# Nanobody variants against the sulfurtransferase subunit TusD

The target is sulfurtransferase complex subunit TusD from Moraxellaceae.

Target sequence: MIFVLLITAPPAHASAWHAYYFAESALAQGHHIKPFFYGDGVGIANRLLCPAQDEISLAQLWCNLADIHGFELPVCVAAALRRGICDADNAHRHHLTGDNLDSHFVLAGLGVLTEGLMTADRVLSFVGDSST

Starting nanobody, numbered sequentially along the chain: QLQLVESGGGLVQAGGSLRLSCTASGSVKGMGWFRQGPGKEREFVAYIIVSNGITYYADSVKGRFTISRDNAKNTLYLQMNSLKSEDTAVYYCAAKPAGSYGYDKVWGKGTRVTVSS

Here is the predicted structure of the unmutated complex.
């Protein structure tokens, strides 16, 4: 089956971790996944987040799965820039002093999500707190 | 120019064991095994991350197969126990080169495993 995972929960929220564990299990069962990082979920792709000693970051865990199974890690460009997450190209375009998008993640428009939604067998949402 | 050399395939009776090996010619950040059975798509079997030793397994092989790596020899192993006829496939070593981006992996030529009943 093809699962689209809509991830709007921030990296400190349990729902963001549930999204990772769902993906790991689905891939181990031979399913396919297409994650999309939106809203506060874009914070997962920030390479400057330091995990606690001896912990692996959620970003690195996603990178591992993507490397193994060959899927993309798209991050909503508008939501990312609004929240201080950018790649080198957007940092230059917007005259910012640095970039912080993890190298395995890619900034994408909502068209990537729309295409994924049209091809998915199931869509799952992993939301944080209900406040916006 | 990363090259992967596989060995250890062969014919084995159901319930038996085999150990596959794969030696990489250069630096890698992850290595793993994939397999393609008759008339099937290539499927994931097991993977290991070089930097921290984290392992991943397909559900179909959990508890029966063990992936490991000798860092000094740059060699990946797959210990396959309790083999079933469903495990009959060409087993491919795959590696992610150090410093690479995206999803590109280097593939070995494959080694055939045949499990007879």
């Amino acid at each position: 089956m093809i699962f689209v995972l809509l991830i709007t929960a921030p990296p400190a929220h349990a729902s963001a971790w549930h999204a990772y564990y769902f993906a790991e299990s689905a891939l181990a069962q031979g399913h396919h996944i297409k994650p999309f990082f939106y809203g506060d979920g874009v914070g997962i792709a920030n390479r400057l987040l330091c995990p606690a000693q001896d912990e692996i970051s959620l970003a690195q865990l996603w990178c591992n799965l993507a490397d193994i199974h060959g899927f993309e890690l798209p991050v909503c460009v508008a939501a990312a820039l609004r929240r201080g997450i950018c790649d080198a190209d957007n940092a230059h375009r917007h005259h910012l002093t640095g970039d912080n998008l993890d190298s395995h993640f890619v900034l994408a428009g909502l068209g990537v999500l729309t295409e994924g939604l049209m091809t998915a067998d199931r869509v799952l949402s992993f939301v944080g707190d209900s406040s916006t | 120019q990363l090259q992967l050399v596989e060995s250890g395939g062969g014919l084995v009776q159901a319930g038996g064991s085999l150990r596959l090996s794969c030696t990489a010619s250069g630096s890698v950040k992850g290595m793993g095994w994939f397999r393609q059975g008759p008339g099937k798509e290539r499927e994931f079997v097991a993977y290991i991350i070089v930097s921290n030793g984290i392992t991943y397994y397909a559900d179909s092989v959990k508890g029966r197969f063990t992936i490991s790596r000798d860092n000094a020899k740059n060699t990946l192993y797959l210990q396959m126990n309790s083999l079933k006829s469903e495990d009959t496939a060409v087993y491919y070593c795959a590696a992610k080169p150090a410093g690479s981006y995206g999803y590109d992996k280097v593939w070995g030529k494959g080694t055939r495993v045949t499990v007879s009943s």

All structures and binding effects described here are computational predictions, not laboratory measurements.

## Variant 1: G102T and Y103N

When G102T and Y103N are put into the starting binder, predicted affinity falls sharply. Binder Y103 originally lies against target A66, G70, F71 and E72 and hydrogen bonds to the backbone of the last two, while binder G102 only grazes target D67. The variant cannot be placed reliably on the target. Asparagine may be too small to replace the ring, but the effects of the two mutations are not separated. The starting design remains the current lead.

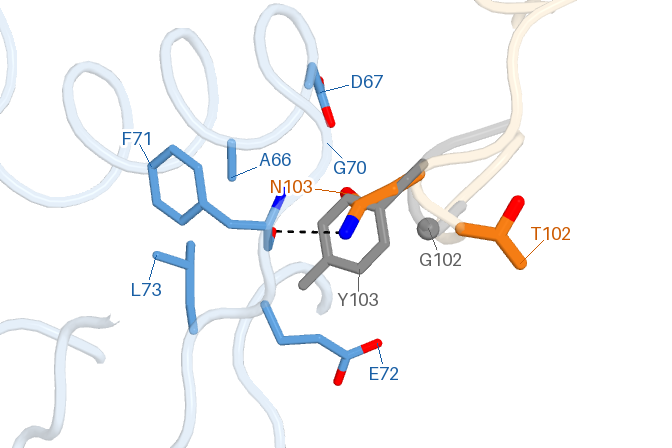
G102T and Y103N near target A66, D67 and G70 to L73, with old side chains in gray, new ones in orange and target residues in blue. Here and below, any dashes link polar atoms that lie close in one sampled model; the description keeps to bonds found in a majority of the models.

## Variant 2: I54L

The predicted effect of I54L on binding is favorable. Binder I54 only brushes target I56, whereas leucine also makes light contact with target L61 and N64. Leucine is similarly hydrophobic but branches farther from the backbone, which may suit this patch better. Elsewhere, binder Y103 loses its packing with target G70 and its hydrogen bond to the F71 backbone, so the contacts explain the gain only in part. This variant becomes the current lead.

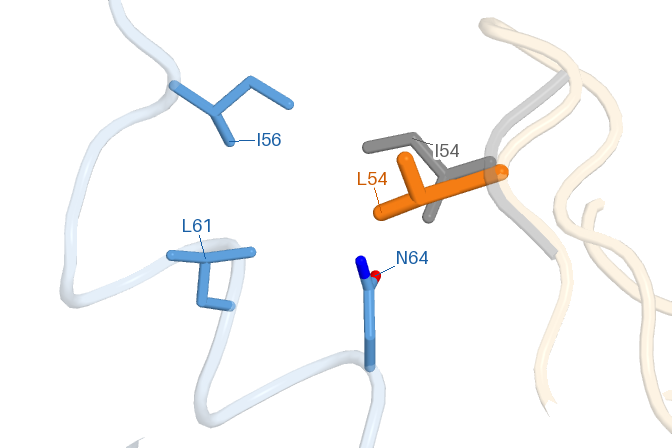
I54L beside target I56, L61 and N64.

## Variant 3: Y47S and I49Y

Once Y47S and I49Y are made, the binder is expected to grip the target far more loosely than the current lead does. Binder Y47 and I49 rest on target I68 and N64, respectively, one turn apart on a helix. No dependable binding mode emerges for the variant. Serine removes a ring from a hydrophobic contact and tyrosine adds bulk next to it, so either mutation could be responsible. Neither is kept.

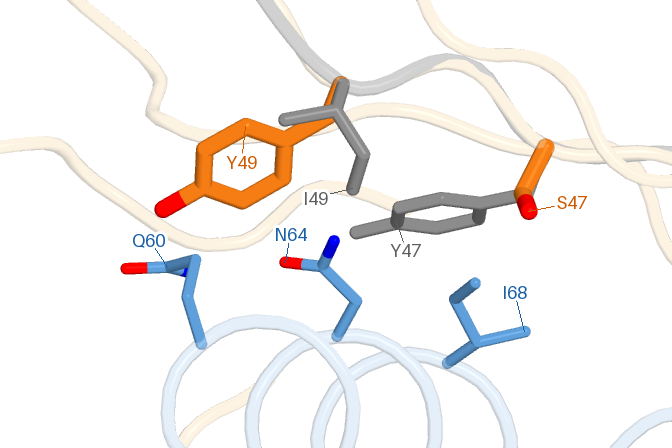
Y47S and I49Y, overlaid on the earlier design's pose, near target Q60, N64 and I68.

## Variant 4: Y47L and I49F

With Y47L and I49F in the binder, modelled affinity drops steeply. Both new side chains are hydrophobic, yet the arrangement that set these positions against target I68 and N64 is no longer predicted with confidence. This suggests that shape matters at one or both sites, beyond nonpolar character alone. The current lead is unchanged.

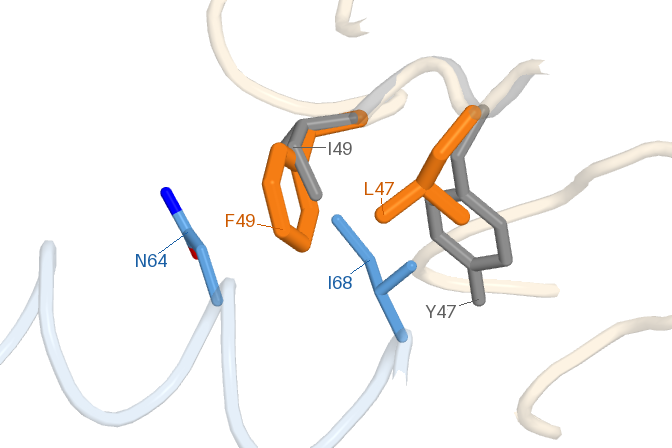
Y47L and I49F, superimposed on the earlier design's pose, beside target N64 and I68.

## Variant 5: K96H and Y103K

For K96H with Y103K, the computed effect on binding is strongly unfavorable. In the current lead, binder K96 forms a salt bridge with target D67, while binder Y103 contacts target E72 and hydrogen bonds to the L73 backbone. The variant has no well-defined placement. Histidine, shorter than lysine and mostly neutral, probably cannot sustain the salt bridge, and a flexible lysine is a poor mimic of tyrosine. Either could account for the loss, and both are dropped.

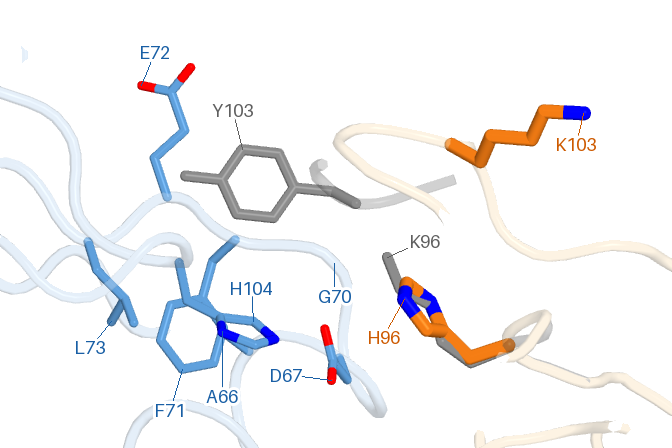
K96H and Y103K, laid onto the earlier design's pose, near target D67, E72, L73 and H104.

## Variant 6: Y103H

Once Y103H is made, the binder is predicted to hold the target much more loosely than the current lead does. Histidine retains an aromatic ring but is shorter and lacks the hydroxyl, so in this background it may fail to reproduce the contacts of tyrosine with target E72 and the L73 backbone. The modelled complex is too uncertain to confirm this. The current lead keeps Y103.

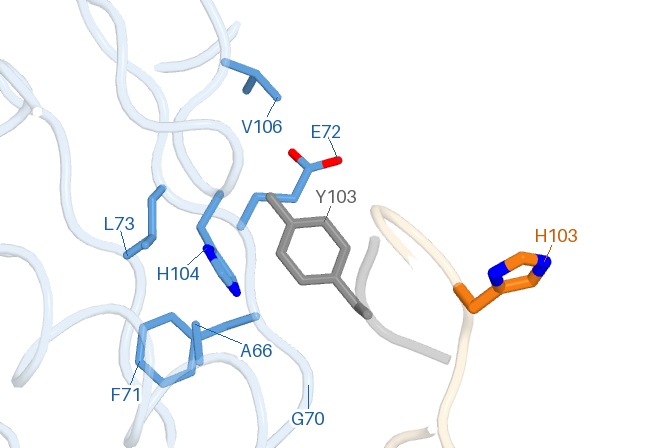
Y103H, overlaid on the earlier design's pose, among target A66, F71, E72, L73 and H104.

## Variant 7: Y103R

When Y103R is introduced, predicted affinity falls by a large margin. Arginine has the length and hydrogen-bond donors to reach target backbone, but no reliable interface replaces the one in which tyrosine meets target E72 and L73. A flexible, charged chain may fit this site less well than a compact ring. The mutation is not retained.

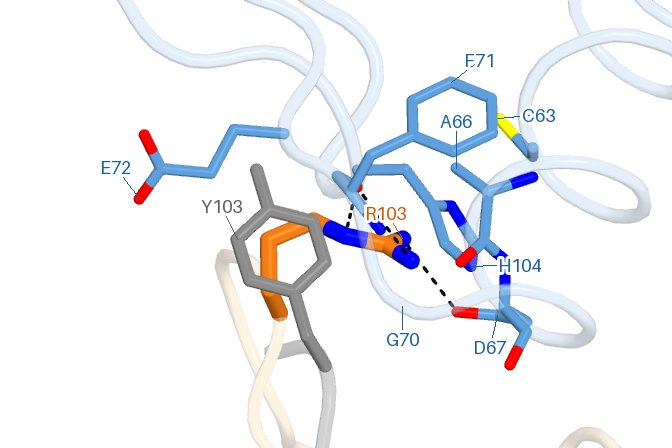
Y103R near target A66, D67, F71, E72 and H104.

## Variant 8: Y56S

The prediction for Y56S is strongly unfavorable to binding. Binder Y56 lies across N64, L65 and I68 of the target helix and hydrogen bonds to N64. Serine keeps a hydroxyl, but is probably too short to make the same bond or cover the two hydrophobic residues. The variant's position on the target is unresolved, and Y56 stays.

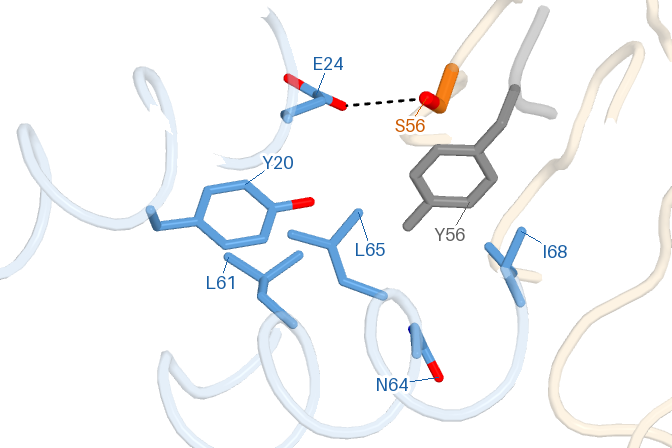
Y56S facing target E24, N64, L65 and I68.

## Variant 9: L54I and Y103R

With L54I and Y103R made, the expected grip on the target is far looser than that of the current lead. Reverting binder position 54 removes the leucine that skims target I56, L61 and N64, and arginine replaces the tyrosine at target E72 and L73. No trustworthy complex results. Y103R alone is already very damaging in variant 7, so the reversion is not needed to explain the loss. Neither mutation is carried forward.

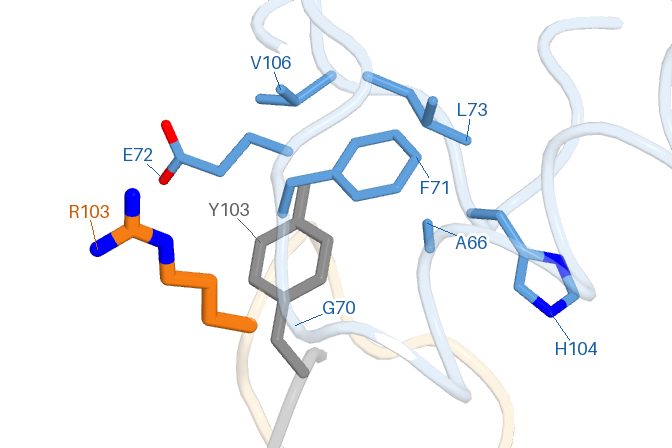
Y103R among target A66, F71, E72, L73 and H104.

## Variant 10: Y47M

Putting Y47M into the binder greatly lowers computed affinity. Binder Y47 rests against target I68, and with methionine there the binder has no clear docking position. This single mutation suggests that a flexible hydrophobic chain cannot stand in for the broad, rigid face of tyrosine, consistent with variants 3 and 4. The current lead stands.

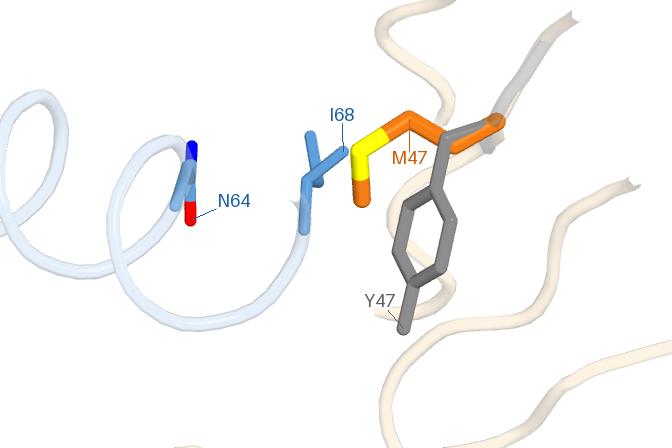
Y47M, laid onto the earlier design's pose, beside target N64 and I68.

## Variant 11: G102T

Evaluated alone, G102T has a favorable predicted effect on binding. Threonine, like the glycine before it, makes only glancing contact with target D67, so its own contacts do not explain the gain. A branched residue restricts the backbone more than glycine and may steady the loop carrying binder Y103. The result points to Y103N as the likelier cause of the loss in variant 1, although that variant also lacks I54L. The current lead now carries I54L and G102T.

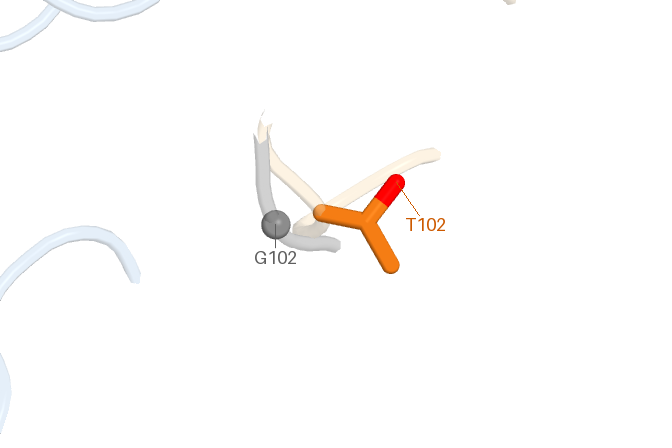
G102T, with no target residue near enough to be drawn.

## Variant 12: K29Y and Y56I

Once K29Y and Y56I are made, the binder is predicted to grip much less tightly than the current lead. Binder K29 has only marginal contact with target D67 and H104, whereas binder Y56 covers target E24, N64, L65 and I68 and hydrogen bonds to N64. The variant cannot be positioned with confidence. Losing the tyrosine ring and hydroxyl is the more plausible cause, given variant 8, but K29Y may contribute. Both are set aside.

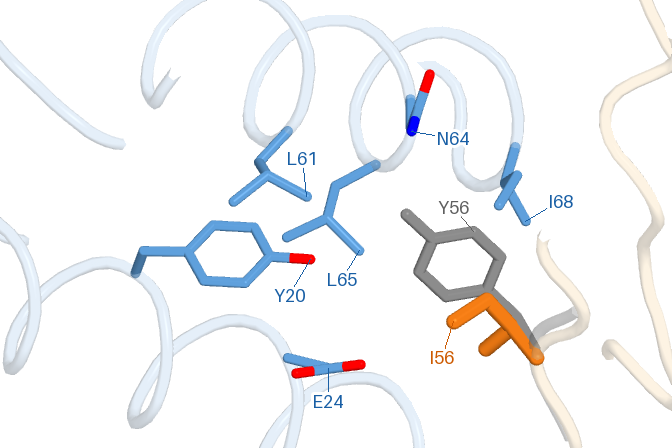
Y56I, superimposed on the earlier design's pose, near target E24, N64, L65 and I68.

## Variant 13: Y101R and Y103H

When Y101R and Y103H enter the binder together, predicted affinity rises. Beforehand, binder Y103 sits against target A66, F71 and E72 and hydrogen bonds to the backbone of target L73 and H104. Histidine keeps the A66 contact and the H104 backbone bond, and trades the others for packing against H104 and a hydrogen bond to target D67. At binder position 101, close contact with target S103 dwindles to a light touch.

The two ring nitrogens of histidine may let it link the acidic D67 to the neighboring target loop. Since Y103H is strongly unfavorable in variant 6, its fit appears to depend on R101, T102 or both, and the gain cannot be assigned to one mutation. Both join I54L and G102T in the current lead.

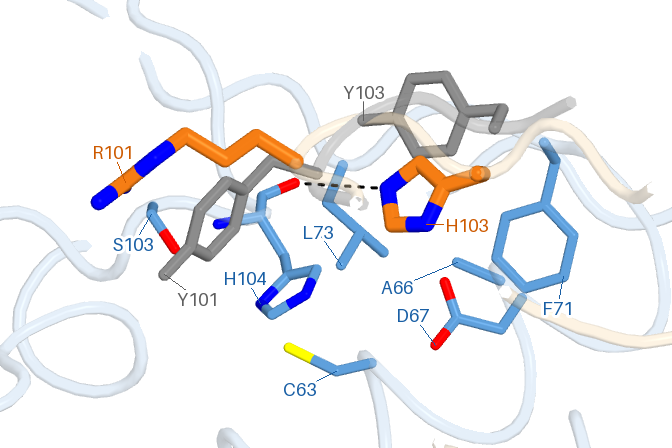
Y101R and Y103H near target A66, D67, S103 and H104.

## Variant 14: Y47M

Reassessed in the current lead, Y47M is predicted to be strongly unfavorable for binding. Binder Y47 still leans on target I68 before the mutation, and methionine again leaves the complex poorly defined. The preference for tyrosine thus seems to persist despite the changes at binder positions 101 to 103. Y47 is retained.

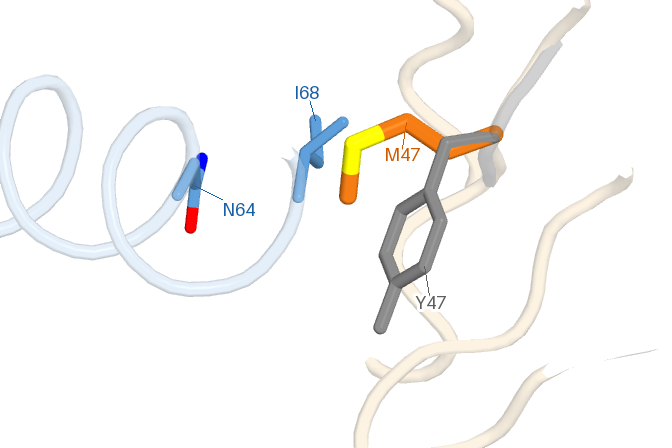
Y47M, overlaid on the earlier design's pose, next to target N64 and I68.

## Variant 15: Y56F

Once Y56F is made, the modelled grip on the target is far weaker than that of the current lead. Phenylalanine still covers target L65 and I68 and also contacts E24, but it loses both the packing and the hydrogen bond with target N64. Because the mutation removes only the hydroxyl, this polar link appears to be a major part of what binder Y56 contributes. The tyrosine is kept.

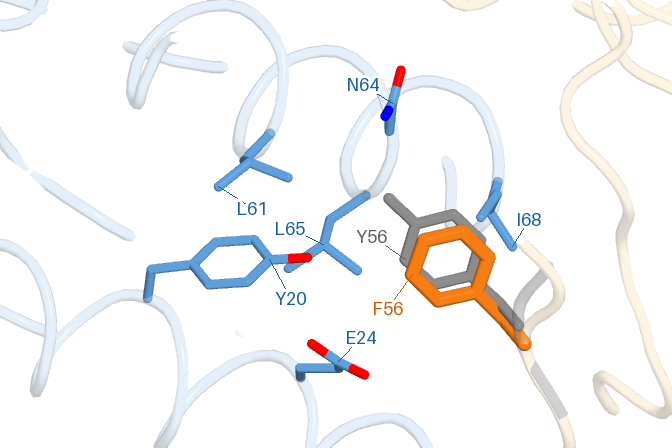
Y56F against target E24, N64, L65 and I68.

## Variant 16: I49Q and H103M

With I49Q and H103M in the binder, expected affinity falls sharply. Glutamine puts a polar amide where binder I49 meets target N64, and methionine cannot reproduce the side-chain hydrogen bonding of binder H103, which links to target D67 and the H104 backbone. The variant yields no credible binding mode, and the two effects cannot be separated. The current lead is unchanged.

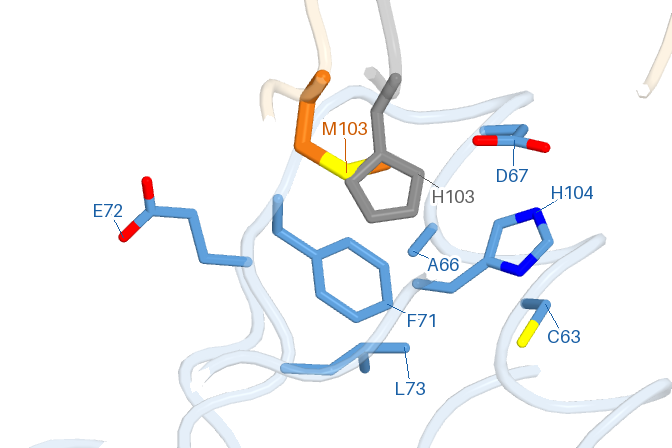
H103M among target A66, D67, F71, L73 and H104.

## The final design and what the target favors

The best design overall is variant 13, which carries I54L, Y101R, G102T and Y103H and is predicted to bind far better than the starting nanobody.

Final sequence: QLQLVESGGGLVQAGGSLRLSCTASGSVKGMGWFRQGPGKEREFVAYIIVSNGLTYYADSVKGRFTISRDNAKNTLYLQMNSLKSEDTAVYYCAAKPAGSRTHDKVWGKGTRVTVSS

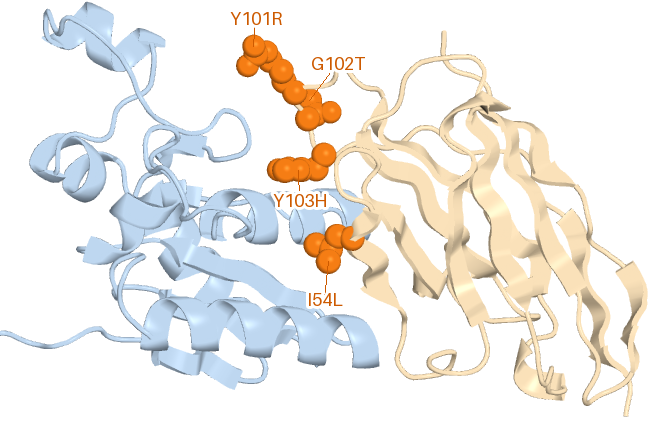
The final complex, with the target in pale blue, the binder in pale orange and the side chains that differ from the start as orange spheres.

The confidently modelled interface centers on the target helix from N64 to H69. Binder F34, F44, Y47 and Y56 surround target I68 with aromatic rings, and binder I49 meets target N64. Binder K96 forms a salt bridge with target D67, while binder K105 hydrogen bonds to the backbone of D67 and I68. Binder D59 adds a backbone-to-backbone bond with target A28 and rests against A28 and Q29.

The predictions favor tyrosine at binder position 47, for its flat face, and at 56, where both ring and hydroxyl seem to count. They also favor leucine at 54 and threonine at 102, although both touch the target only lightly. At 103 they favor a ring that can hydrogen bond: tyrosine in the original loop, or histidine alongside R101 and T102. Keeping binder I49 and K96 is prudent, though they are changed only in double mutants.

The predictions argue against methionine at binder position 47, serine or phenylalanine at 56, and arginine at 103, or histidine there in the otherwise unchanged loop. Overall, they favor a binder that covers target I68 with aromatic side chains while keeping polar partners for N64 and D67.